# Tuning a minibinder against an Imperialibacter HPt protein

A tyrosine stands out on one helix of our target, an HPt domain-containing protein from Imperialibacter, and the 80-residue starting minibinder gathers a loop and the neighbouring helix ends around it. All structures and shifts in binding described here are computed predictions, and none has been checked by experiment.

Target: MTSTNFSQVLQLGEGDEAFINTFIEQSTGELANYLSCIKEGIETKNLYWLNFIKHKSKTLLELLSDEMTSKKISTISELASQGQWELDHQLESLEKEIYQLIENIKTQLQTQEV

Starting binder: MSEEEILKLARKYFPEPSDVFNLLIYLRMLRAGFTEQLRRALAEDREFIRQNKNETARPVVDYRRALPVIFPIIEAGLRR

Folding the sequences together gives this model.
């Protein structure tokens, strides 16, 4: 598994340890929430909700340079928009990616004191 | 207007902590000079609201209420 590129997050923090701690807490919670909302959107066939999470997740994933997670979220929305709601494989793949990103944030950013 | 004052104002419009966190990110992007990324993010927020103008789900309603109050403050900073 590749490590996460935190260069943009560290630039945003400008040496503010309180911001980095807030980012760790809030970003990992947000990522878990994206996954939960996408699961619900698939279960209820709610395309609006999938599109909302795709939109809401863009800024955070760009800051973390995580193109793979962003692509997997977009793919779910694209397939759903085409009428494909049997998305178990895509959801499983996204779940693994998000949990890896959460772990990277907790272990790699939290231990870097700048 | 300070970052803390803007965030306090934002809590009146965004009851969800995740939306307040997103605003903190925007303010830090402005301070750190991520102006192109911030300008794009704000434009995408405005477009999402426009595309969903008839939506009654809470996140869209919260964004519509905040747009005329909070976003101009951030956008004024971008014109510096």
């Amino acid at each position: 598994m590749t490590s996460t590129n935190f260069s943009q997050v560290l630039q945003l923090g400008e040496g503010d340890e309180a911001f980095i701690n807030t980012f760790i807490e809030q970003s990992t919670g947000e990522l878990a929430n994206y996954l939960s909302c996408i699961k619900e959107g698939i279960e209820t066939k709610n395309l609006y909700w999938l599109n909302f999470i795709k939109h809401k997740s863009k800024t955070l994933l760009e800051l973390l340079s995580d193109e793979m997670t962003s692509k997997k979220i977009s793919t779910i929305s694209e397939l759903a928009s085409q009428g494909q709601w049997e998305l178990d494989h895509q959801l499983e793949s996204l779940e693994k990616e998000i949990y890896q990103l959460i772990e990277n944030i907790k272990t790699q950013l939290q231990t870097q004191e700048v | 207007m300070s970052e803390e004052e803007i965030l306090k104002l934002a809590r009146k419009y965004f009851p969800e902590p995740s939306d307040v966190f997103n605003l903190l990110i925007y303010l830090r992007m402005l301070r750190a000079g991520f102006t192109e990324q911030l300008r794009r993010a704000l434009a995408e927020d405005r477009e999402f609201i426009r595309q969903n103008k008839n939506e009654t789900a809470r996140p869209v309603v919260d964004y519509r209420r905040a747009l005329p109050v909070i976003f101009p403050i951030i956008e004024a900073g971008l014109r510096r």

That tyrosine is target Y48, part of an aromatic patch with W49, F52 and H55. The binder's helix 2 covers another patch, formed by target L12, F19, F23 and L63, with charged residues around its rim. Each round mutates the working design, meaning the best so far, and mutations are carried forward only when predicted binding improves.

## Round 1: F21→Y and F34→L

Following F21→Y and F34→L, the complex shows impaired predicted binding. Binder Y21, with its added hydroxyl, still meets target F23 and Q26 but loses S27. Binder F34 spans target Q8, Q11 and L12, whereas the smaller leucine reaches only Q11. Either loss could be responsible.

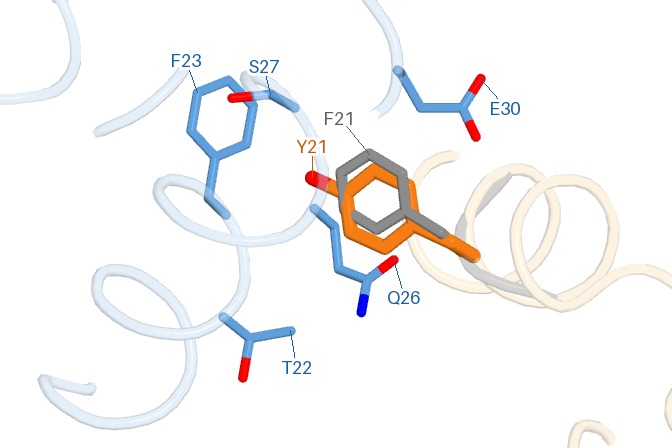
F21→Y beside target F23, Q26 and S27, with the old side chain gray, the new one orange and target residues blue. Only one of the repeated predictions is pictured each time, with dashes for its possible hydrogen bonds; the text goes by what most predictions agree on, which may be fewer bonds.

## Round 2: M29→A and F34→A

The binder is changed by M29→A and F34→A, and what follows is a large predicted impairment. Both original side chains rest against target L12. Binder A29 only grazes it, and A34 has no lasting contact. Uncovering this hydrophobic surface is the likely cost, though we cannot divide it between the mutations.

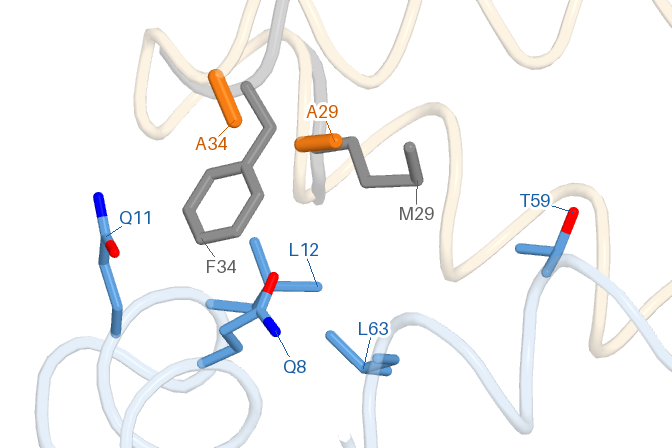
F34→A and M29→A near target Q8, Q11, L12 and L63.

## Round 3: Y26→F and F34→L

Relative to the working design, Y26→F and F34→L make the modelled interaction far weaker, and no reliable binding arrangement emerges. Binder Y26 only brushes target T59 beforehand, and leucine at binder position 34 still allows a complex in round 1. The contacts do not explain so large a drop.

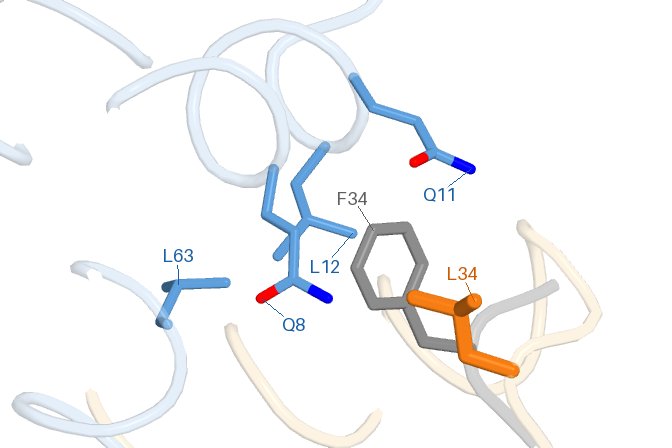
F34→L with target Q8, Q11, L12 and L63.

## Round 4: I25→W, E44→A and P59→F

After I25→W, E44→A and P59→F, predicted binding is severely impaired. At binder position 25, tryptophan keeps target F23 and L63 but trades L12 and F19 for L60, suggesting that its broad ring cannot sit as isoleucine does. Binder F59 exchanges target W49 for H55, while position 44 stays peripheral.

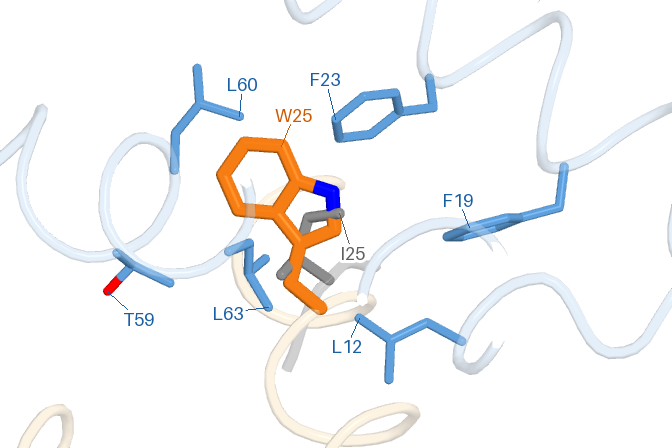
I25→W among target L12, F19, F23, L60 and L63.

## Round 5: R28→Y, F34→S and N52→F

The binder receives R28→Y, F34→S and N52→F. The computed result is a large loss of binding, with no dependable structure. Binder R28 normally lays its chain against target L12 and F19 and pairs its charge with D16. Losing that charge along with the binder's F34 ring plausibly undermines this patch. The effect of N52→F, beside target Y48, is unknown.

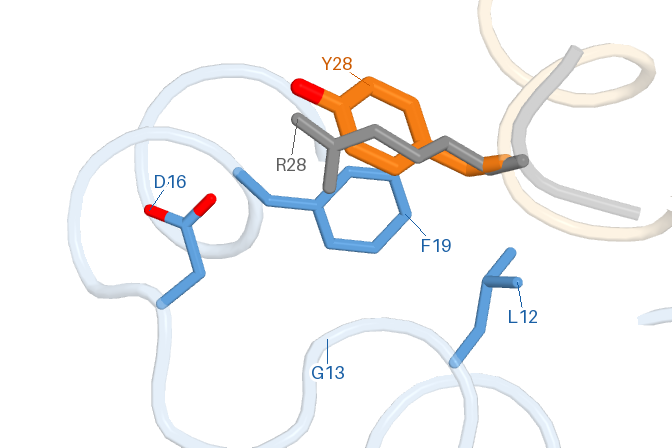
R28→Y with target L12, G13, D16 and F19.

## Round 6: F48→A and E55→Q

Compared with the working design, F48→A and E55→Q leave the predicted interaction about as strong, so neither is kept. Binder A48 retains target F52 but gives up Y48 and H55, and binder Q55 only skims the aromatic patch. Elsewhere, polar links to target K56 disappear, while hydrogen bonds form to target Q8 and the backbone of L12 and G13. These changes may cancel.

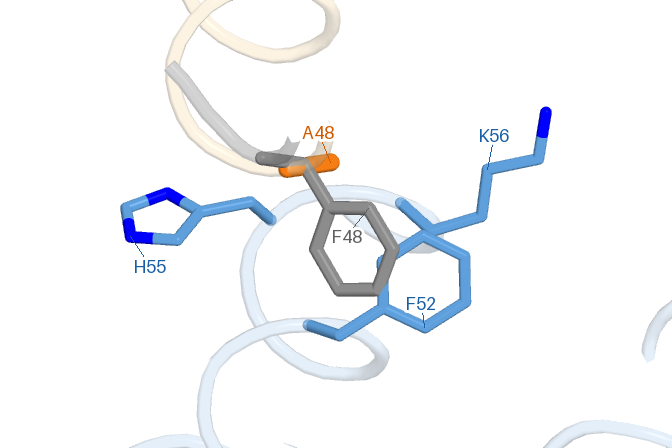
F48→A near target F52, H55 and K56, with the old binder laid onto the new pose.

## Round 7: I25→V, Q37→Y and P59→V

With I25→V, Q37→Y and P59→V, the complex shows poorer predicted binding. Valine is just one carbon smaller than isoleucine, yet binder V25 hardly reaches the hydrophobic patch. Binder V59 loses target W49. New packing by binder Y37 against target T59 and E62 apparently does not compensate.

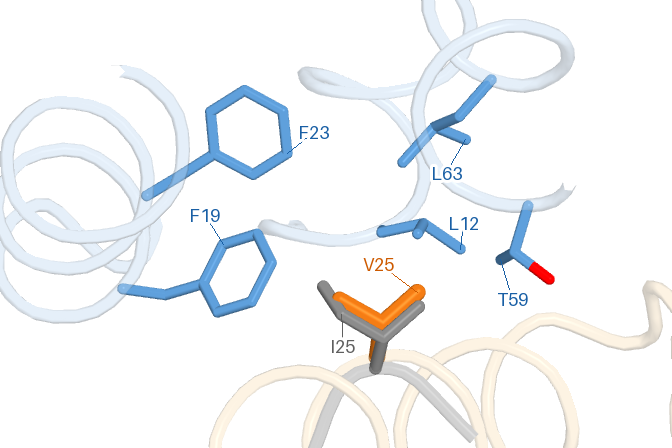
I25→V facing target L12, F19, F23 and L63.

## Round 8: L24→S and R28→Q

The binder is altered by L24→S and R28→Q, and the expected consequence is impairment. Binder S24 loses leucine's contact with target F19. Binder Q28 keeps its packing and hydrogen-bonds to the backbone of target L12, but a neutral amide cannot form the salt bridge to D16. The whole binder also shifts, losing the hydrogen bonds from its S18.

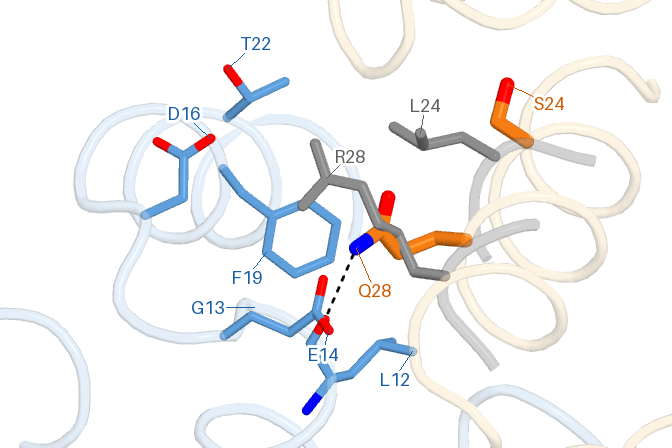
R28→Q and L24→S beside target L12, D16 and F19.

## Round 9: P15→A, N22→Y and V60→I

Against the working design, P15→A, N22→Y and V60→I make the predicted interaction stronger, and all are carried forward. Binder N22 merely grazes target T59. Tyrosine reaches further, resting against target E30 and K56 and hydrogen-bonding to Y34 and the K56 backbone. Binder A15 has no stable contact and I60 only brushes target Y48, so N22→Y is the likeliest contributor, although it is not tested alone.

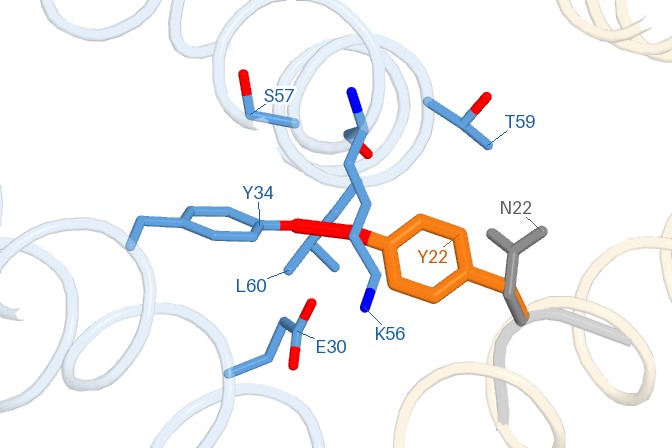
N22→Y among target E30, Y34, K56 and T59.

## Round 10: A57→Q and P59→G

Following A57→Q and P59→G, the complex shows improved predicted binding, and both join the working design. Binder Q57 stays against target Y48 and adds a hydrogen bond to N46. Glycine gives up most of proline's contact with target F52, but the binder's backbone at R58 and I60 now hydrogen-bonds to target Y48. Glycine permits unusual backbone angles, which may let the loop settle around the tyrosine.

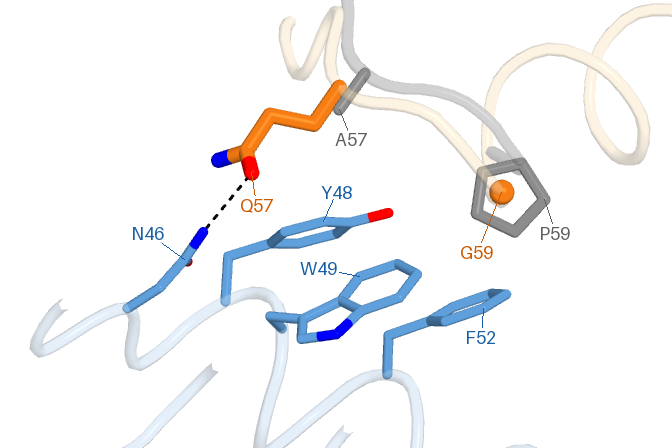
P59→G and A57→Q beside target N46, Y48, W49 and F52.

## Round 11: I25→K, R40→K and R58→I

The binder takes on I25→K, R40→K and R58→I. Predicted binding falls steeply, and the binder cannot be placed with confidence. Beforehand, its I25 touches target L63, its R40 pairs with target E62, and its R58 backbone bonds to target Y48. A lysine charge in the hydrophobic patch is a reasonable suspect, but each of these contacts is at risk.

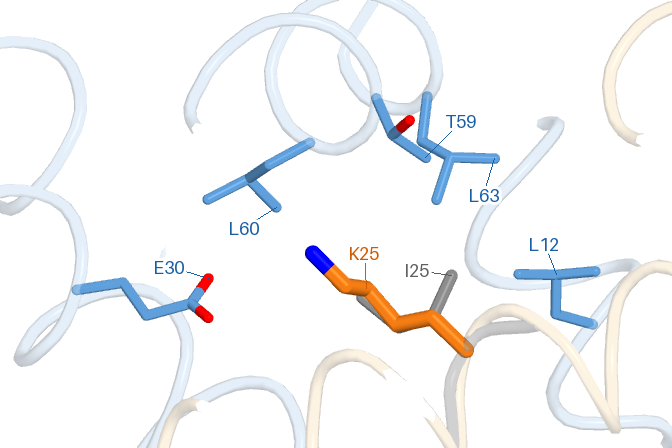
I25→K with target L12, T59, L60 and L63.

## Round 12: E55→Q and G59→P

Relative to the working design, E55→Q and G59→P weaken the modelled interaction. Binder Q55 meets target Y48 just as glutamate does. Proline packs against target W49 and F52, but the loop's backbone hydrogen bonds to Y48 vanish. This suggests that those bonds are worth more than proline's packing.

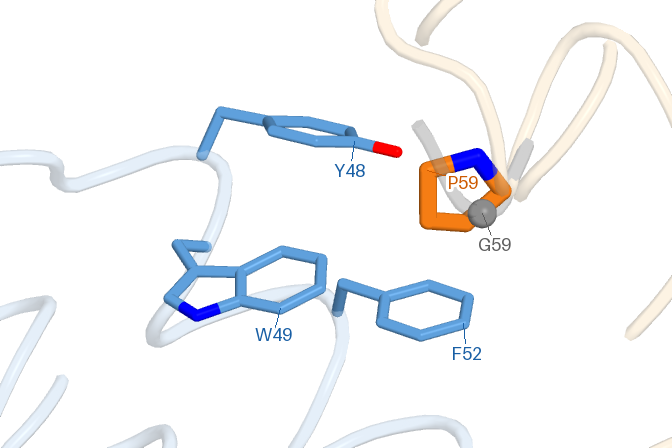
G59→P next to target Y48, W49 and F52.

## Round 13: F21→N, I25→Y and D45→Y

After F21→N, I25→Y and D45→Y, predicted binding is greatly impaired. Binder N21 replaces broad packing on target F23, Q26 and S27 with a hydrogen bond to Q26. Binder Y45 touches target H55 without aspartate's hydrogen bond, and the loop's backbone bonds go too. Binder Y25 gains target F19 and F23, a reminder that local gains need not improve the whole.

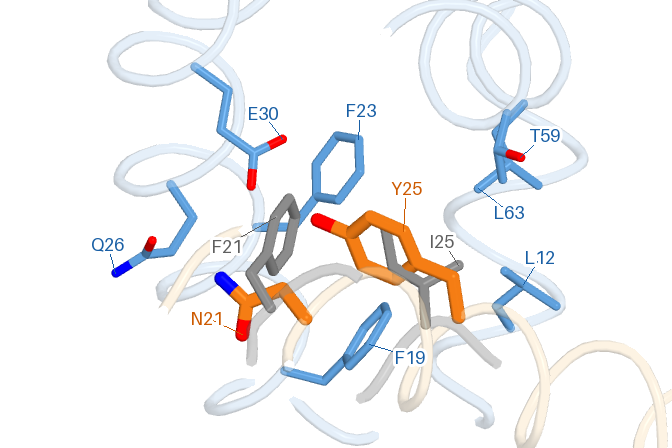
I25→Y and F21→N near target F19, F23, Q26 and L63.

## Round 14: R28→N, F48→Y and E55→D

The binder is changed by R28→N, F48→Y and E55→D, and a large impairment is predicted. Binder N28 keeps its packing but loses the salt bridge to target D16. The new tyrosine bonds to the backbone of target F52 while leaving target Y48 and N51. The shorter binder D55 scarcely reaches target Y48, and the loop's backbone bonds break, so both patches seem to suffer.

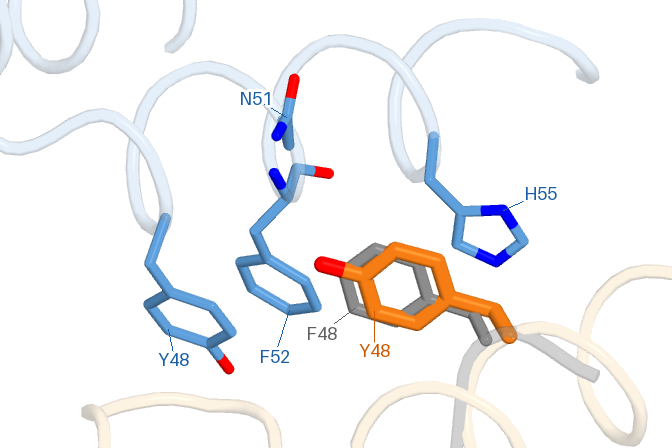
Binder F48→Y against target Y48, N51, F52 and H55.

## Round 15: I25→S and R28→Y

Compared with the working design, I25→S and R28→Y make the expected interaction much weaker, leaving no trustworthy structure. Serine probably offers target L63 too little nonpolar surface, and tyrosine cannot supply the positive charge that pairs with target D16.

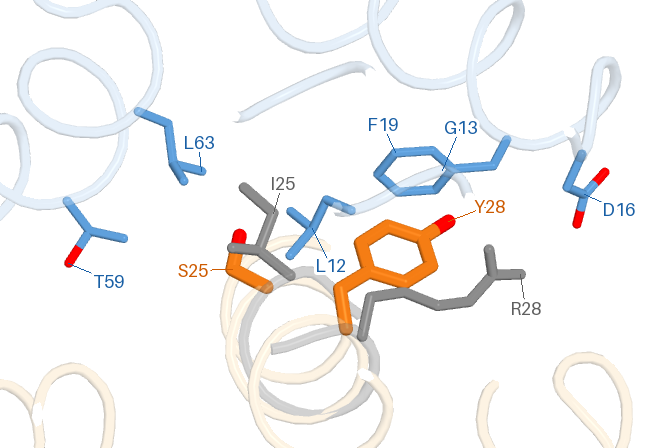
R28→Y and I25→S near target L12, D16, F19 and L63, with the variant laid onto the earlier design's pose.

## Round 16: R28→K and G59→A

Following R28→K and G59→A, the complex shows reduced predicted binding. Binder K28 keeps arginine's partners, including target D16. Binder A59 touches target F52, but the loop loses its hydrogen bonds to target N46 and Y48. The resemblance to round 12 suggests that even a methyl group disturbs this loop, though lysine may contribute.

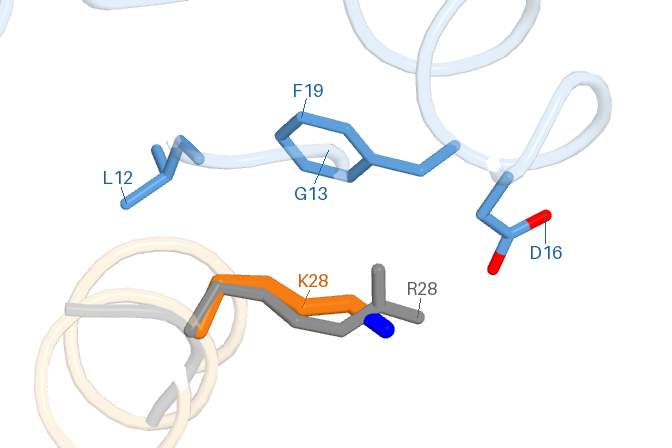
R28→K with target L12, G13, D16 and F19.

## Round 17: Y22→E, M29→A and R40→K

The binder receives Y22→E, M29→A and R40→K, and computed binding declines. Binder E22 forms a salt bridge with target K56 and a hydrogen bond to T59, but abandons E30 and Y34. Binder A29 withdraws from target L12 and L63. Binder K40 loses the salt bridge to target E62, so preserving a charge does not guarantee preserving its contact.

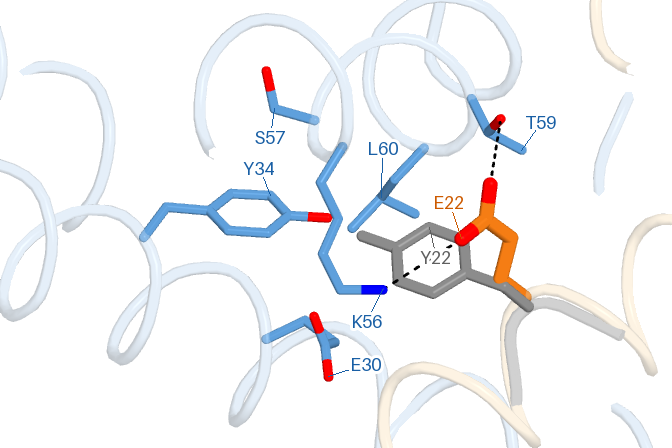
Y22→E among target E30, Y34, K56 and T59.

## Round 18: E44→S, D45→A and N52→L

Relative to the working design, E44→S, D45→A and N52→L make the predicted interaction far weaker. Binder A45 cannot make aspartate's hydrogen bond to target H55, and position 44 remains marginal. Binder L52 gains packing on target Y48 while binder Q57 loses both target N46 and Y48, perhaps because leucine displaces it.

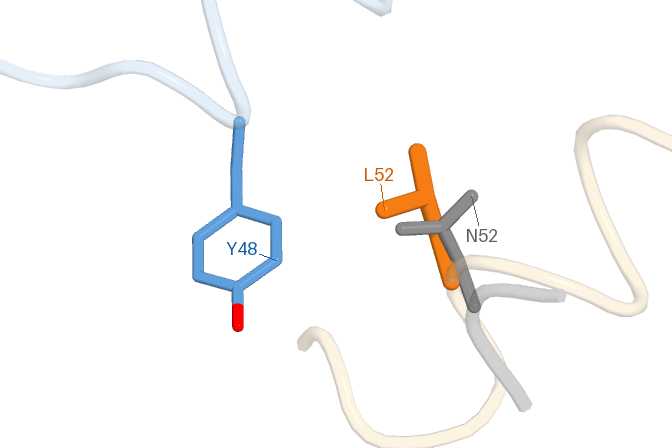
N52→L beside target Y48.

## Round 19: E44→Q and R58→W

With E44→Q and R58→W, the complex shows impaired predicted binding. Binder Q44, like glutamate, only skims target H55 and K58. Binder position 58 loses its backbone bond to target Y48, and binder I60 stops packing there. The bulky tryptophan may reshape the loop, which would explain how a side chain can spoil a backbone contact.

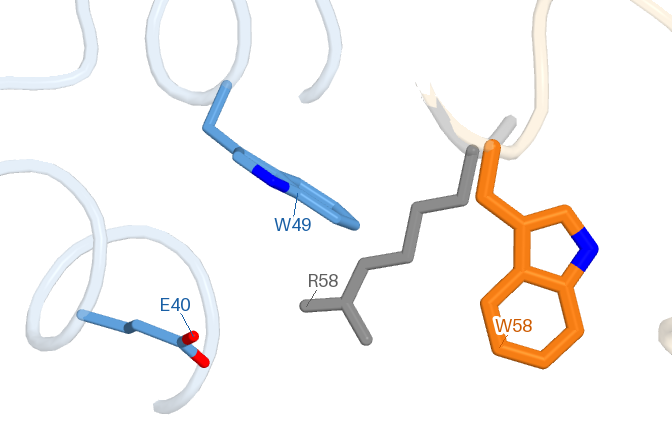
R58→W with target E40 and W49.

## The resulting design

The best design is the one from round 10, carrying P15→A, N22→Y, A57→Q, P59→G and V60→I. It is predicted to bind far better than the starting binder, and its interface is modelled with confidence.

Final binder: MSEEEILKLARKYFAEPSDVFYLLIYLRMLRAGFTEQLRRALAEDREFIRQNKNETQRGIVDYRRALPVIFPIIEAGLRR

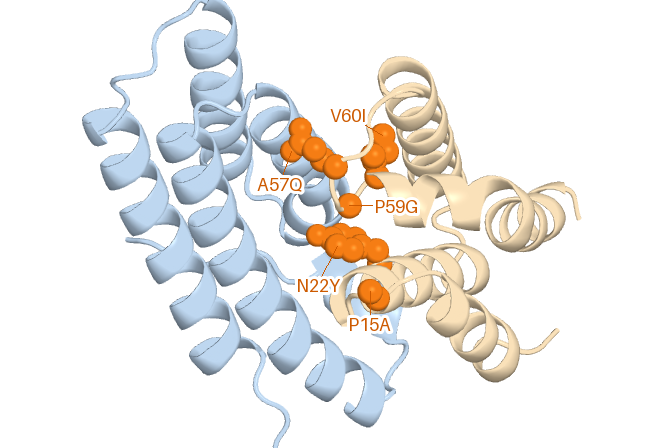
The whole final complex, with the target pale blue, the binder pale orange and side chains that differ from the start as orange spheres.

## What this target wants from a binder

Because the mutations come in groups, preferences at single positions are inferences. Over the target's hydrophobic patch, the predictions favor phenylalanines at binder positions 21 and 34, supported by nonpolar L24, I25 and M29. Every variant replacing binder I25 fares worse, whether the replacement is smaller, bulkier or charged.

Around the rim, they favor side chains that combine packing with polar bonding: binder R28 across target L12, F19 and D16, and binder Y22 among target E30, Y34 and K56. They also support keeping binder R40 opposite target E62 and binder D45 opposite target H55.

At target Y48, they favor a loop that hydrogen-bonds through its backbone, with glutamine at binder position 57 and glycine at 59. The binder's F48 ring appears more dispensable, at least in the starting design. The changes to avoid, on these predictions, are trimming the cover over target L12 and F19, removing the charge facing target D16, and adding bulk at binder positions 58 or 59.